Q: What are the two sequences?

A: The target, a CRM domain-containing protein from Rhodothermales, is: MALTSKQRAHLRKLAHPLKPVLHLGKEGATVPTVRALRQAFNTRELAKVRVHDGGELGPREAAEALAAQVENTVVVSVAGRSAVLYRPDPDAPQIKLPQSKQA

The starting design, a 94-residue minibinder, is: MSRRRRRRREEREAIERFVRNGIPILLRALERKGERRPTPEEVEGYREELRRRLREAVEAERRAGEREAPELGVNGFAILARLVREIAERLRRQ

Here is the predicted structure of the unmutated complex.
């Protein structure tokens, strides 16, 4: 799933007031952490995650590795110790994205 | 119609997806650490090693009684992070 810059900006704005649903420690996306993220996506399509800085992977890489373990999940943004992940509902996407490549 | 055969295929596909996504992550992590850019041959070696470690972890989880694993049921993040560390240490010794 590829997001345009406009779509990323839209999602980032929607995510701004969110509180983190979990913290990704130095041990990264453990099985319980991945399970917790999946559970968070049962009630939302956009989730904020706190990312620990100081592991082998930097904050962006850590967020991407976490997202890679959950289907249809992408990293929208990474700023400091905060990452925004997006997983649209496959049956009924609720967040309306701006159209890409508007003619 | 074999459920074991289908599960093994899905498992292999999950491993390949993580390897595909994980190699760019590994390369960016090495770059952030200041390491030189690996050659294409080295990258292919890293890909094979990541795949091998993931397969071993999945097999160990199966031995522990994990019956259903439609997605990657192991800590791929930790495997990737450890591989990055070991590669960086090796490169510094050259």
């Amino acid at each position: 799933m590829a997001l345009t810059s406009k779509q990323r900006a839209h999602l980032r704005k929607l995510a701004h007031p969110l509180k983190p649903v979990l913290h990704l420690g130095k041990e990264g996306a453990t099985v319980p952490t991945v399970r917790a993220l999946r559970q968070a996506f049962n009630t939302r399509e956009l989730a904020k995650v706190r990312v620990h800085d100081g592991g082998e992977l930097g904050p962006r890489e850590a967020a991407e590795a976490l997202a890679a373990q959950v289907e249809n999940t992408v990293v929208v943004s990474v700023a400091g110790r905060s990452a925004v992940l997006y997983r649209p509902d496959p049956d009924a996407p609720q967040i309306k994205l701006p159209q890409s490549k508007q003619a | 119609m074999s459920r074991r055969r289908r599960r093994r295929r899905e498992e292999r596909e999950a491993i390949e997806r993580f390897v595909r996504n994980g190699i760019p992550i590994l390369l960016r992590a090495l770059e952030r650490k200041g390491e030189r850019r690996p050659t294409p041959e080295e990258v292919e070696g890293y890909r094979e090693e990541l795949r091998r470690r993931l397969r071993e972890a999945v097999e160990a989880e199966r031995r522990a009684g994990e019956r259903e694993a439609p997605e990657l049921g192991v800590n791929g993040f930790a495997i990737l992070a450890r591989l990055v560390r070991e590669i960086a240490e090796r490169l510094r010794r050259q």

Q: Where do they meet?

A: The binder's first and third helices and a loop face the target's helical stretch from Glu61 to Gln69, its loops around Glu27 and Glu56, and its Arg38. All structures here are computed, and every statement about binding is a prediction from a modeled interface, not a measurement.

Q: Each trial changes the binder and is compared with the reference, the best design so far. What comes of arginine 28 to asparagine with glutamate 71 to glutamine?

A: A large predicted loss, with no reliable placement on the target. Arg28 in the first helix pairs with target Glu64, and the binder's loop residue Glu71 with target Arg38. Neutral amides cannot form these salt bridges, though either change could be responsible.

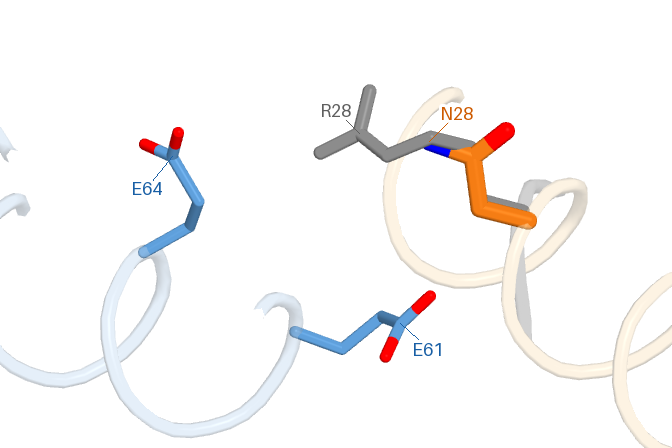
Arginine 28 to asparagine by target Glu61 and Glu64, with the old side chain gray, the new orange and the target blue. Each close-up shows one of several predicted models, with close polar atoms joined by dashes; a bond that most other predictions lack is treated as absent in the text.

Q: And alanine 29 to tyrosine with alanine 81 to tyrosine?

A: Predicted affinity is far lower, and the binder's position becomes uncertain. Ala29 grazes target Leu57 and Glu61, while Ala81 in the third helix rests against target Glu56 and Leu57. There may be too little room for aromatic rings.

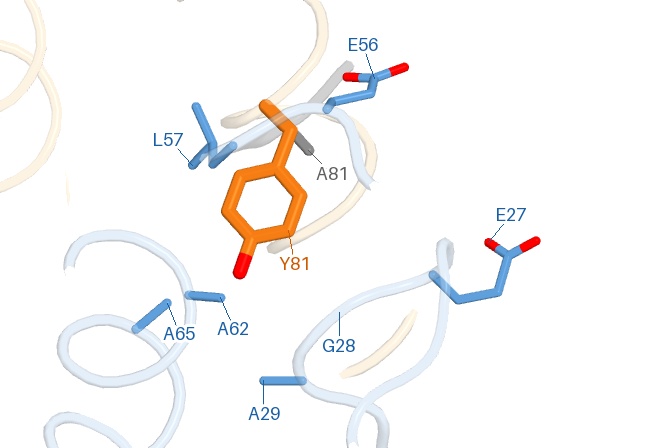
Alanine 81 to tyrosine near target Glu56 and Leu57.

Q: Asparagine 21 to tryptophan with glycine 73 to aspartate?

A: This is computed to be strongly unfavorable, leaving no trustworthy complex. Asn21 only brushes target Ala68, and the loop's Gly73 target Val31. Such light contacts explain little; crowding or lost loop flexibility is possible.

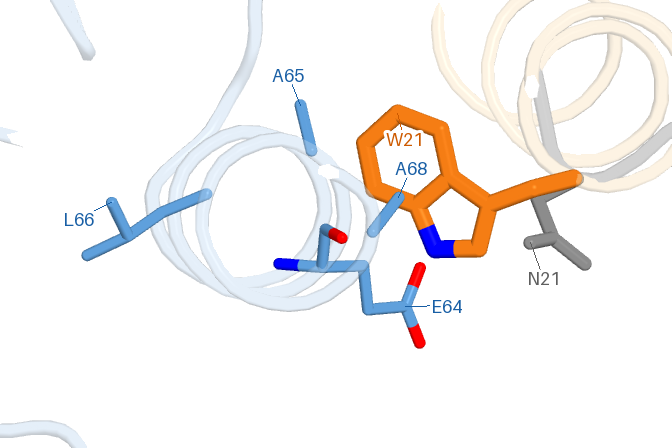
Asparagine 21 to tryptophan, overlaid on the earlier pose, near target Ala65 and Ala68.

Q: Isoleucine 25 to valine with lysine 33 to aspartate?

A: The predicted effect is sharply negative, with no clear docking. Ile25 lies against target Glu61, Glu64 and Ala65, and Lys33 pairs with target Glu56. Valine offers less surface, and aspartate would face a like charge.

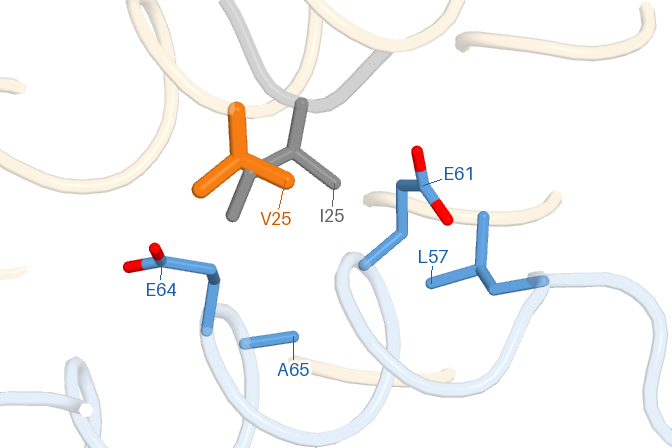
Isoleucine 25 to valine near target Glu61, Glu64 and Ala65.

Q: Glutamate 71 to aspartate with glycine 76 to glutamine?

A: A predicted gain, and this becomes the reference. The shorter acid forms salt bridges with target Arg35 as well as Arg38. Gly76 offers target Gln69 only a backbone hydrogen bond, whereas Gln76 both hydrogen-bonds and packs with it. Binder Arg17 also gains a salt bridge to the target's Glu71. Neither change can be credited alone.

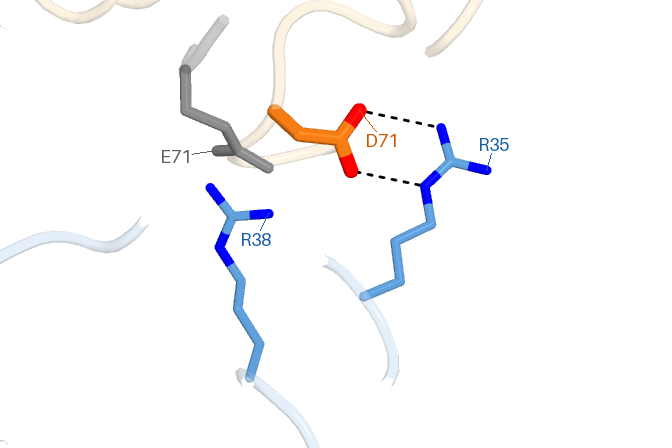
Glutamate 71 to aspartate beside target Arg35 and Arg38.

Q: Arginine 17 to tryptophan with valine 74 to serine?

A: Predicted affinity falls steeply, and no dependable pose emerges. Tryptophan cannot keep Arg17's salt bridge to target Glu71, which may matter more than Val74's faint contact with target Val31 and Gln69.

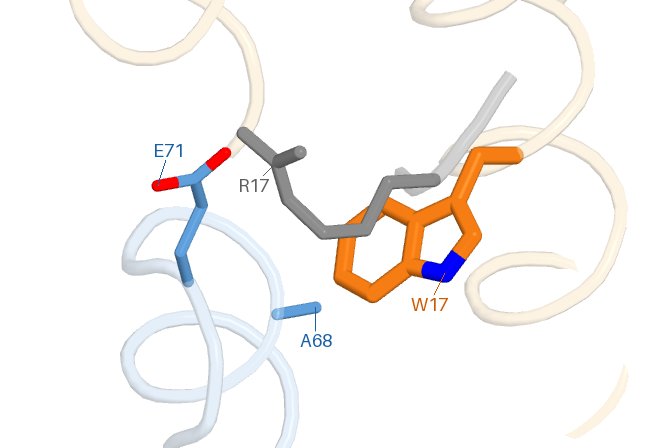
Arginine 17 to tryptophan near target Ala68 and Glu71.

Q: Isoleucine 25 to leucine with arginine 32 to leucine?

A: A large predicted loss, with the docking unresolved. In the reference, Arg32 forms a salt bridge with target Glu61, which leucine cannot. Leucine's different branching at 25 might also fit the target helix poorly.

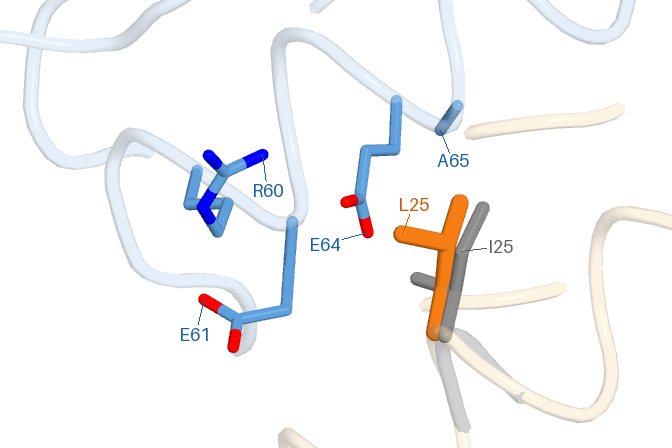
Isoleucine 25 to leucine, overlaid on the earlier pose, near target Glu61, Glu64 and Ala65.

Q: Glutamine 76 to asparagine with valine 84 to tyrosine?

A: The pair is computed to be very unfavorable. The shorter Asn76 loses hold of target Gln69, while Tyr84 presses on target Leu57, which valine only skims. The binder shifts and gains some packing, but its Arg17 leaves target Glu71 and its Phe18 leaves target Ala68.

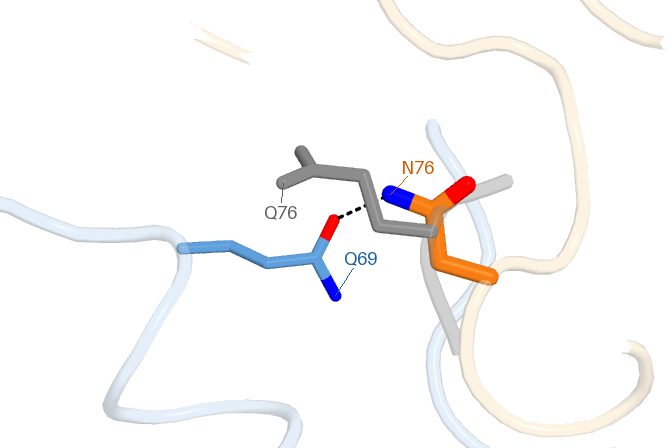
Glutamine 76 to asparagine beside target Gln69.

Q: Arginine 32 to aspartate with arginine 85 to phenylalanine?

A: Predicted affinity is much lower. Asp32 puts a negative charge beside target Glu61, probably turning attraction into repulsion. Phe85 lies against target Glu56 as arginine does, but binder Asp71 loses its bridge to target Arg38.

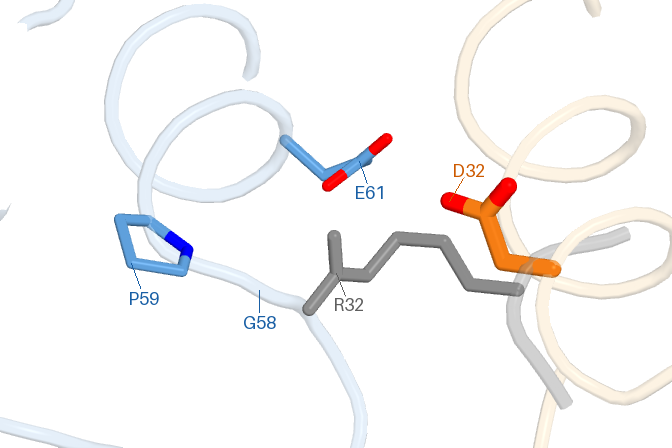
Arginine 32 to aspartate near target Gly58, Pro59 and Glu61.

Q: Valine 74 to isoleucine alone?

A: The predicted effect is about neutral, so the reference stands. Either side chain makes only glancing contact with target Val31 and Gln69, so the extra carbon seems to add little.

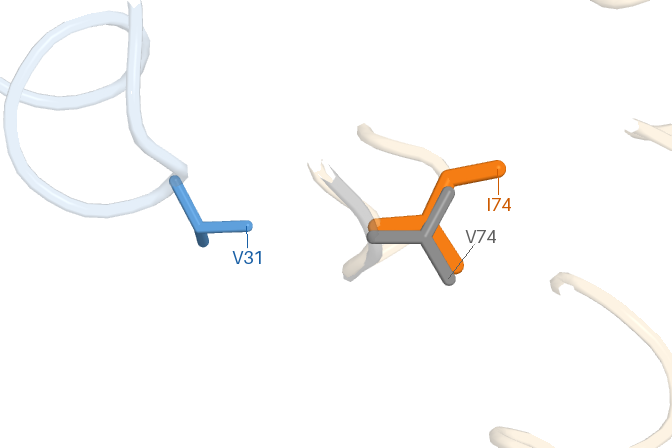
Valine 74 to isoleucine beside target Val31.

Q: Arginine 28 to histidine?

A: A predicted loss. Histidine still rests against target Glu61, but the salt bridge to target Glu64 is gone. Shorter and mostly uncharged, it suggests that this position needs arginine's reach and charge.

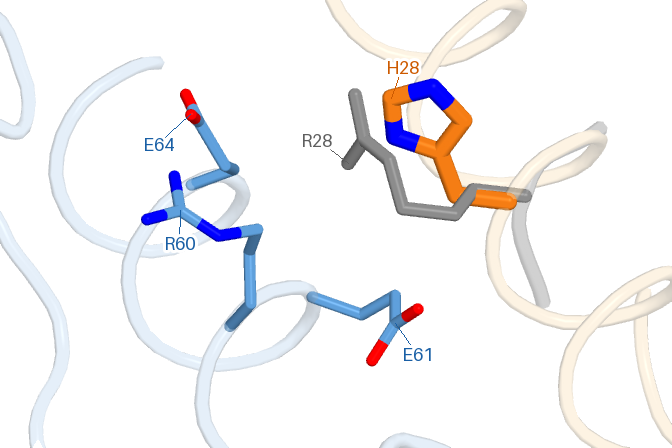
Arginine 28 to histidine near target Glu61 and Glu64.

Q: Isoleucine 25 to lysine with alanine 81 to lysine?

A: The predicted effect is strongly negative, with no credible placement. Although target glutamates are nearby, lysine may be too long and polar to replace Ile25 over target Ala65, or too large for Ala81's place against target Glu56.

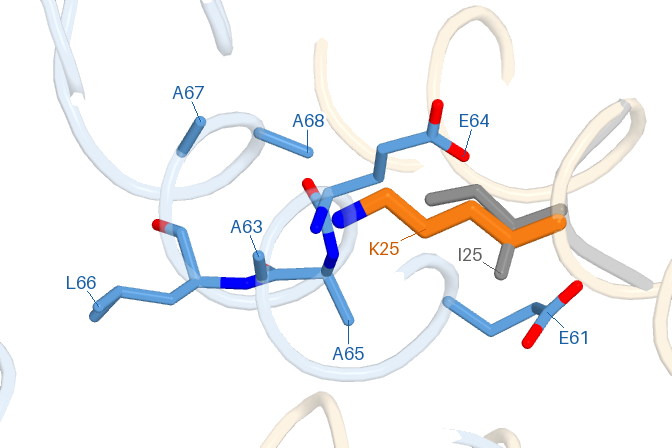
Isoleucine 25 to lysine, overlaid on the earlier pose, near target Glu61, Glu64 and Ala65.

Q: Aspartate 71 to lysine?

A: Predicted affinity is lower. Lysine gives up the salt bridges to target Arg35 and Arg38 and finds the target's Glu71 instead, apparently a poor exchange.

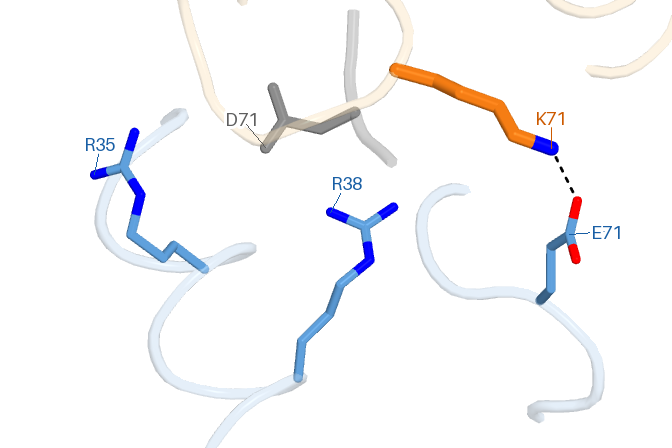
Aspartate 71 to lysine among target Arg35, Arg38 and Glu71.

Q: Phenylalanine 77 to serine?

A: This is computed to be favorable and becomes the reference. Phe77, in the third helix, spreads across target Glu27 to Ala29, Leu57, Ala62 and Ala65. Serine keeps the Ala29 contact and adds a hydrogen bond to target Gln69. A small polar group may fit better here, despite covering less surface.

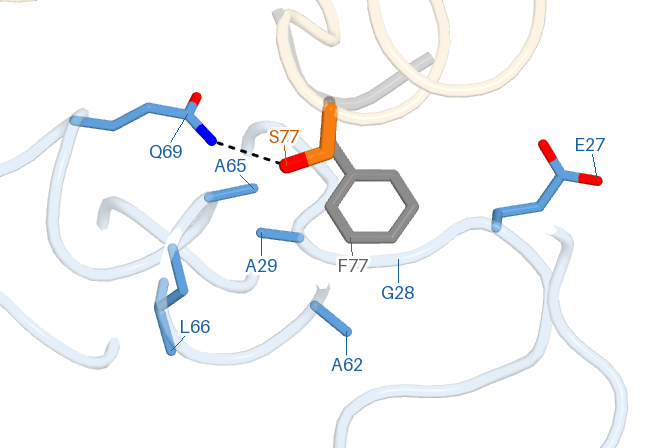
Phenylalanine 77 to serine near target Ala29, Ala65 and Gln69.

Q: Asparagine 75 to glycine with glutamine 76 to isoleucine?

A: A large predicted loss. Glycine drops Asn75's hydrogen bond to the backbone of target Glu27, and isoleucine touches target Gln69 without hydrogen-bonding to it. Binder Asp71 also loses target Arg35. A new bond from Ser77 to the backbone of target Ala29 evidently does not compensate.

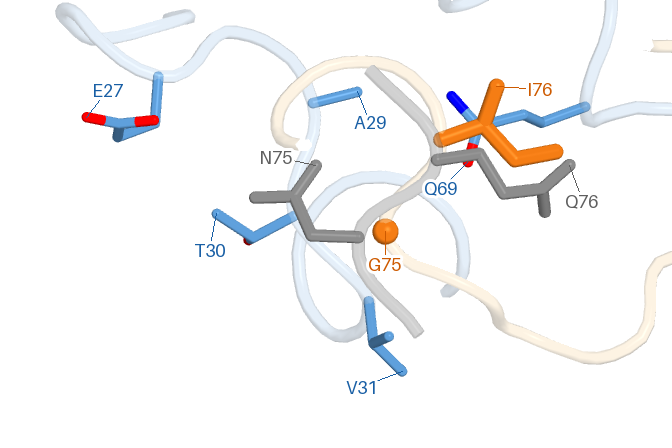
Asparagine 75 to glycine and glutamine 76 to isoleucine near target Glu27, Val31 and Gln69.

Q: Isoleucine 25 to tyrosine with alanine 78 to leucine?

A: Predicted affinity is far lower, with no convincing pose. Ile25 already meets the target helix, and Ala78 sits just off target Glu27, so extra bulk at either could push the proteins apart.

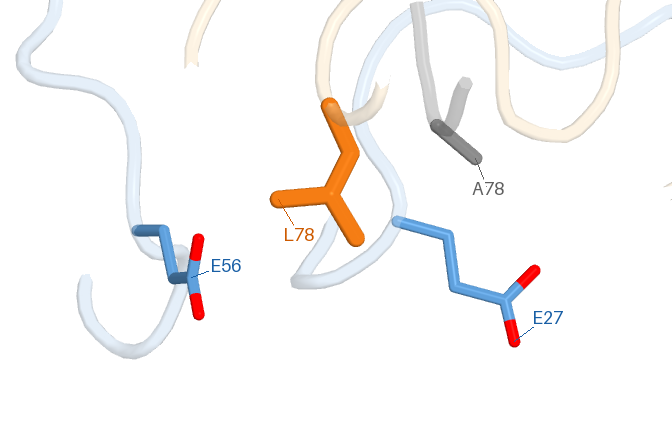
Alanine 78 to leucine near target Glu27 and Glu56.

Q: Lysine 33 to glutamine with asparagine 75 to aspartate?

A: The predicted effect is positive, and both changes are kept. Gln33 replaces lysine's salt bridge to target Glu56 with hydrogen bonds to that residue's side chain and backbone. Asp75 leaves the backbone of target Glu27 for that of Val31 and lies against target Thr30. Binder Leu80 gains contact with target Leu57, while Gln76 loses its hydrogen bond. The two changes' contributions cannot be separated.

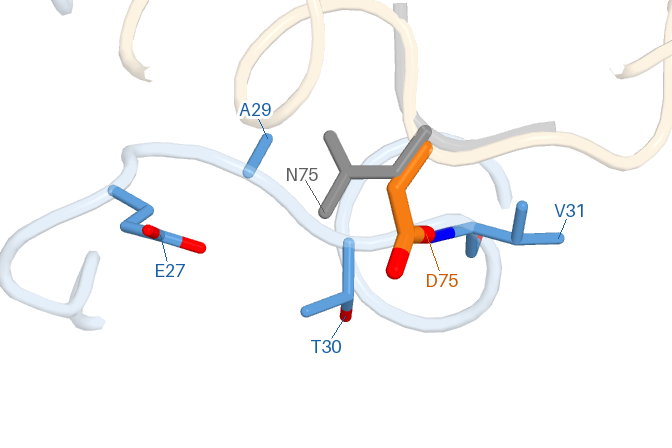
Asparagine 75 to aspartate near target Glu27, Thr30 and Val31.

Q: Which design is best overall?

A: That one, with much higher predicted affinity than the start and a confidently modeled interface. It carries Gln33, Asp71, Asp75, Gln76 and Ser77: MSRRRRRRREEREAIERFVRNGIPILLRALERQGERRPTPEEVEGYREELRRRLREAVEAERRAGEREAPDLGVDQSAILARLVREIAERLRRQ

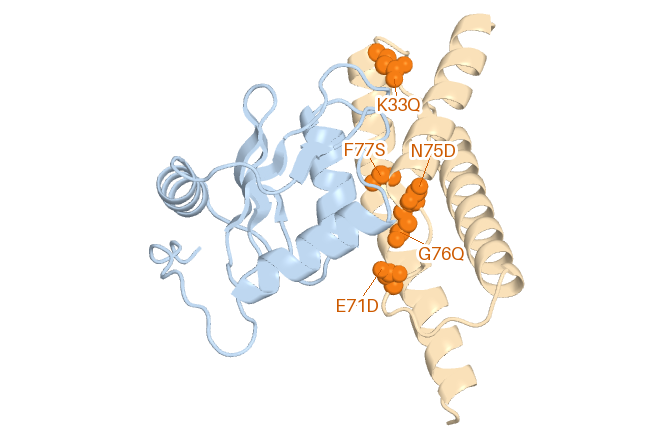
The final complex, with the target pale blue, the binder pale orange and the changed side chains as orange spheres.

Q: What does this target want from a binder?

A: The predictions favor matched charges: arginine at binder position 28 for target Glu61 and Glu64, and an acid at 71 for target Arg35 and Arg38. Binder Phe18 and Ile25 supply hydrophobic packing along the target helix, with Leu80 and Ala81 against target Leu57. Polar side chains suit the rest: serine at 77 and glutamine at 76 by target Gln69, glutamine at 33 by target Glu56, and aspartate at 75 by the backbone of target Val31.

They disfavor histidine at 28 and lysine at 71. They also caution against acids at 32 or 33, replacing Ile25, and bulk at 21, 29, 78 or 81, though that evidence comes only from paired changes.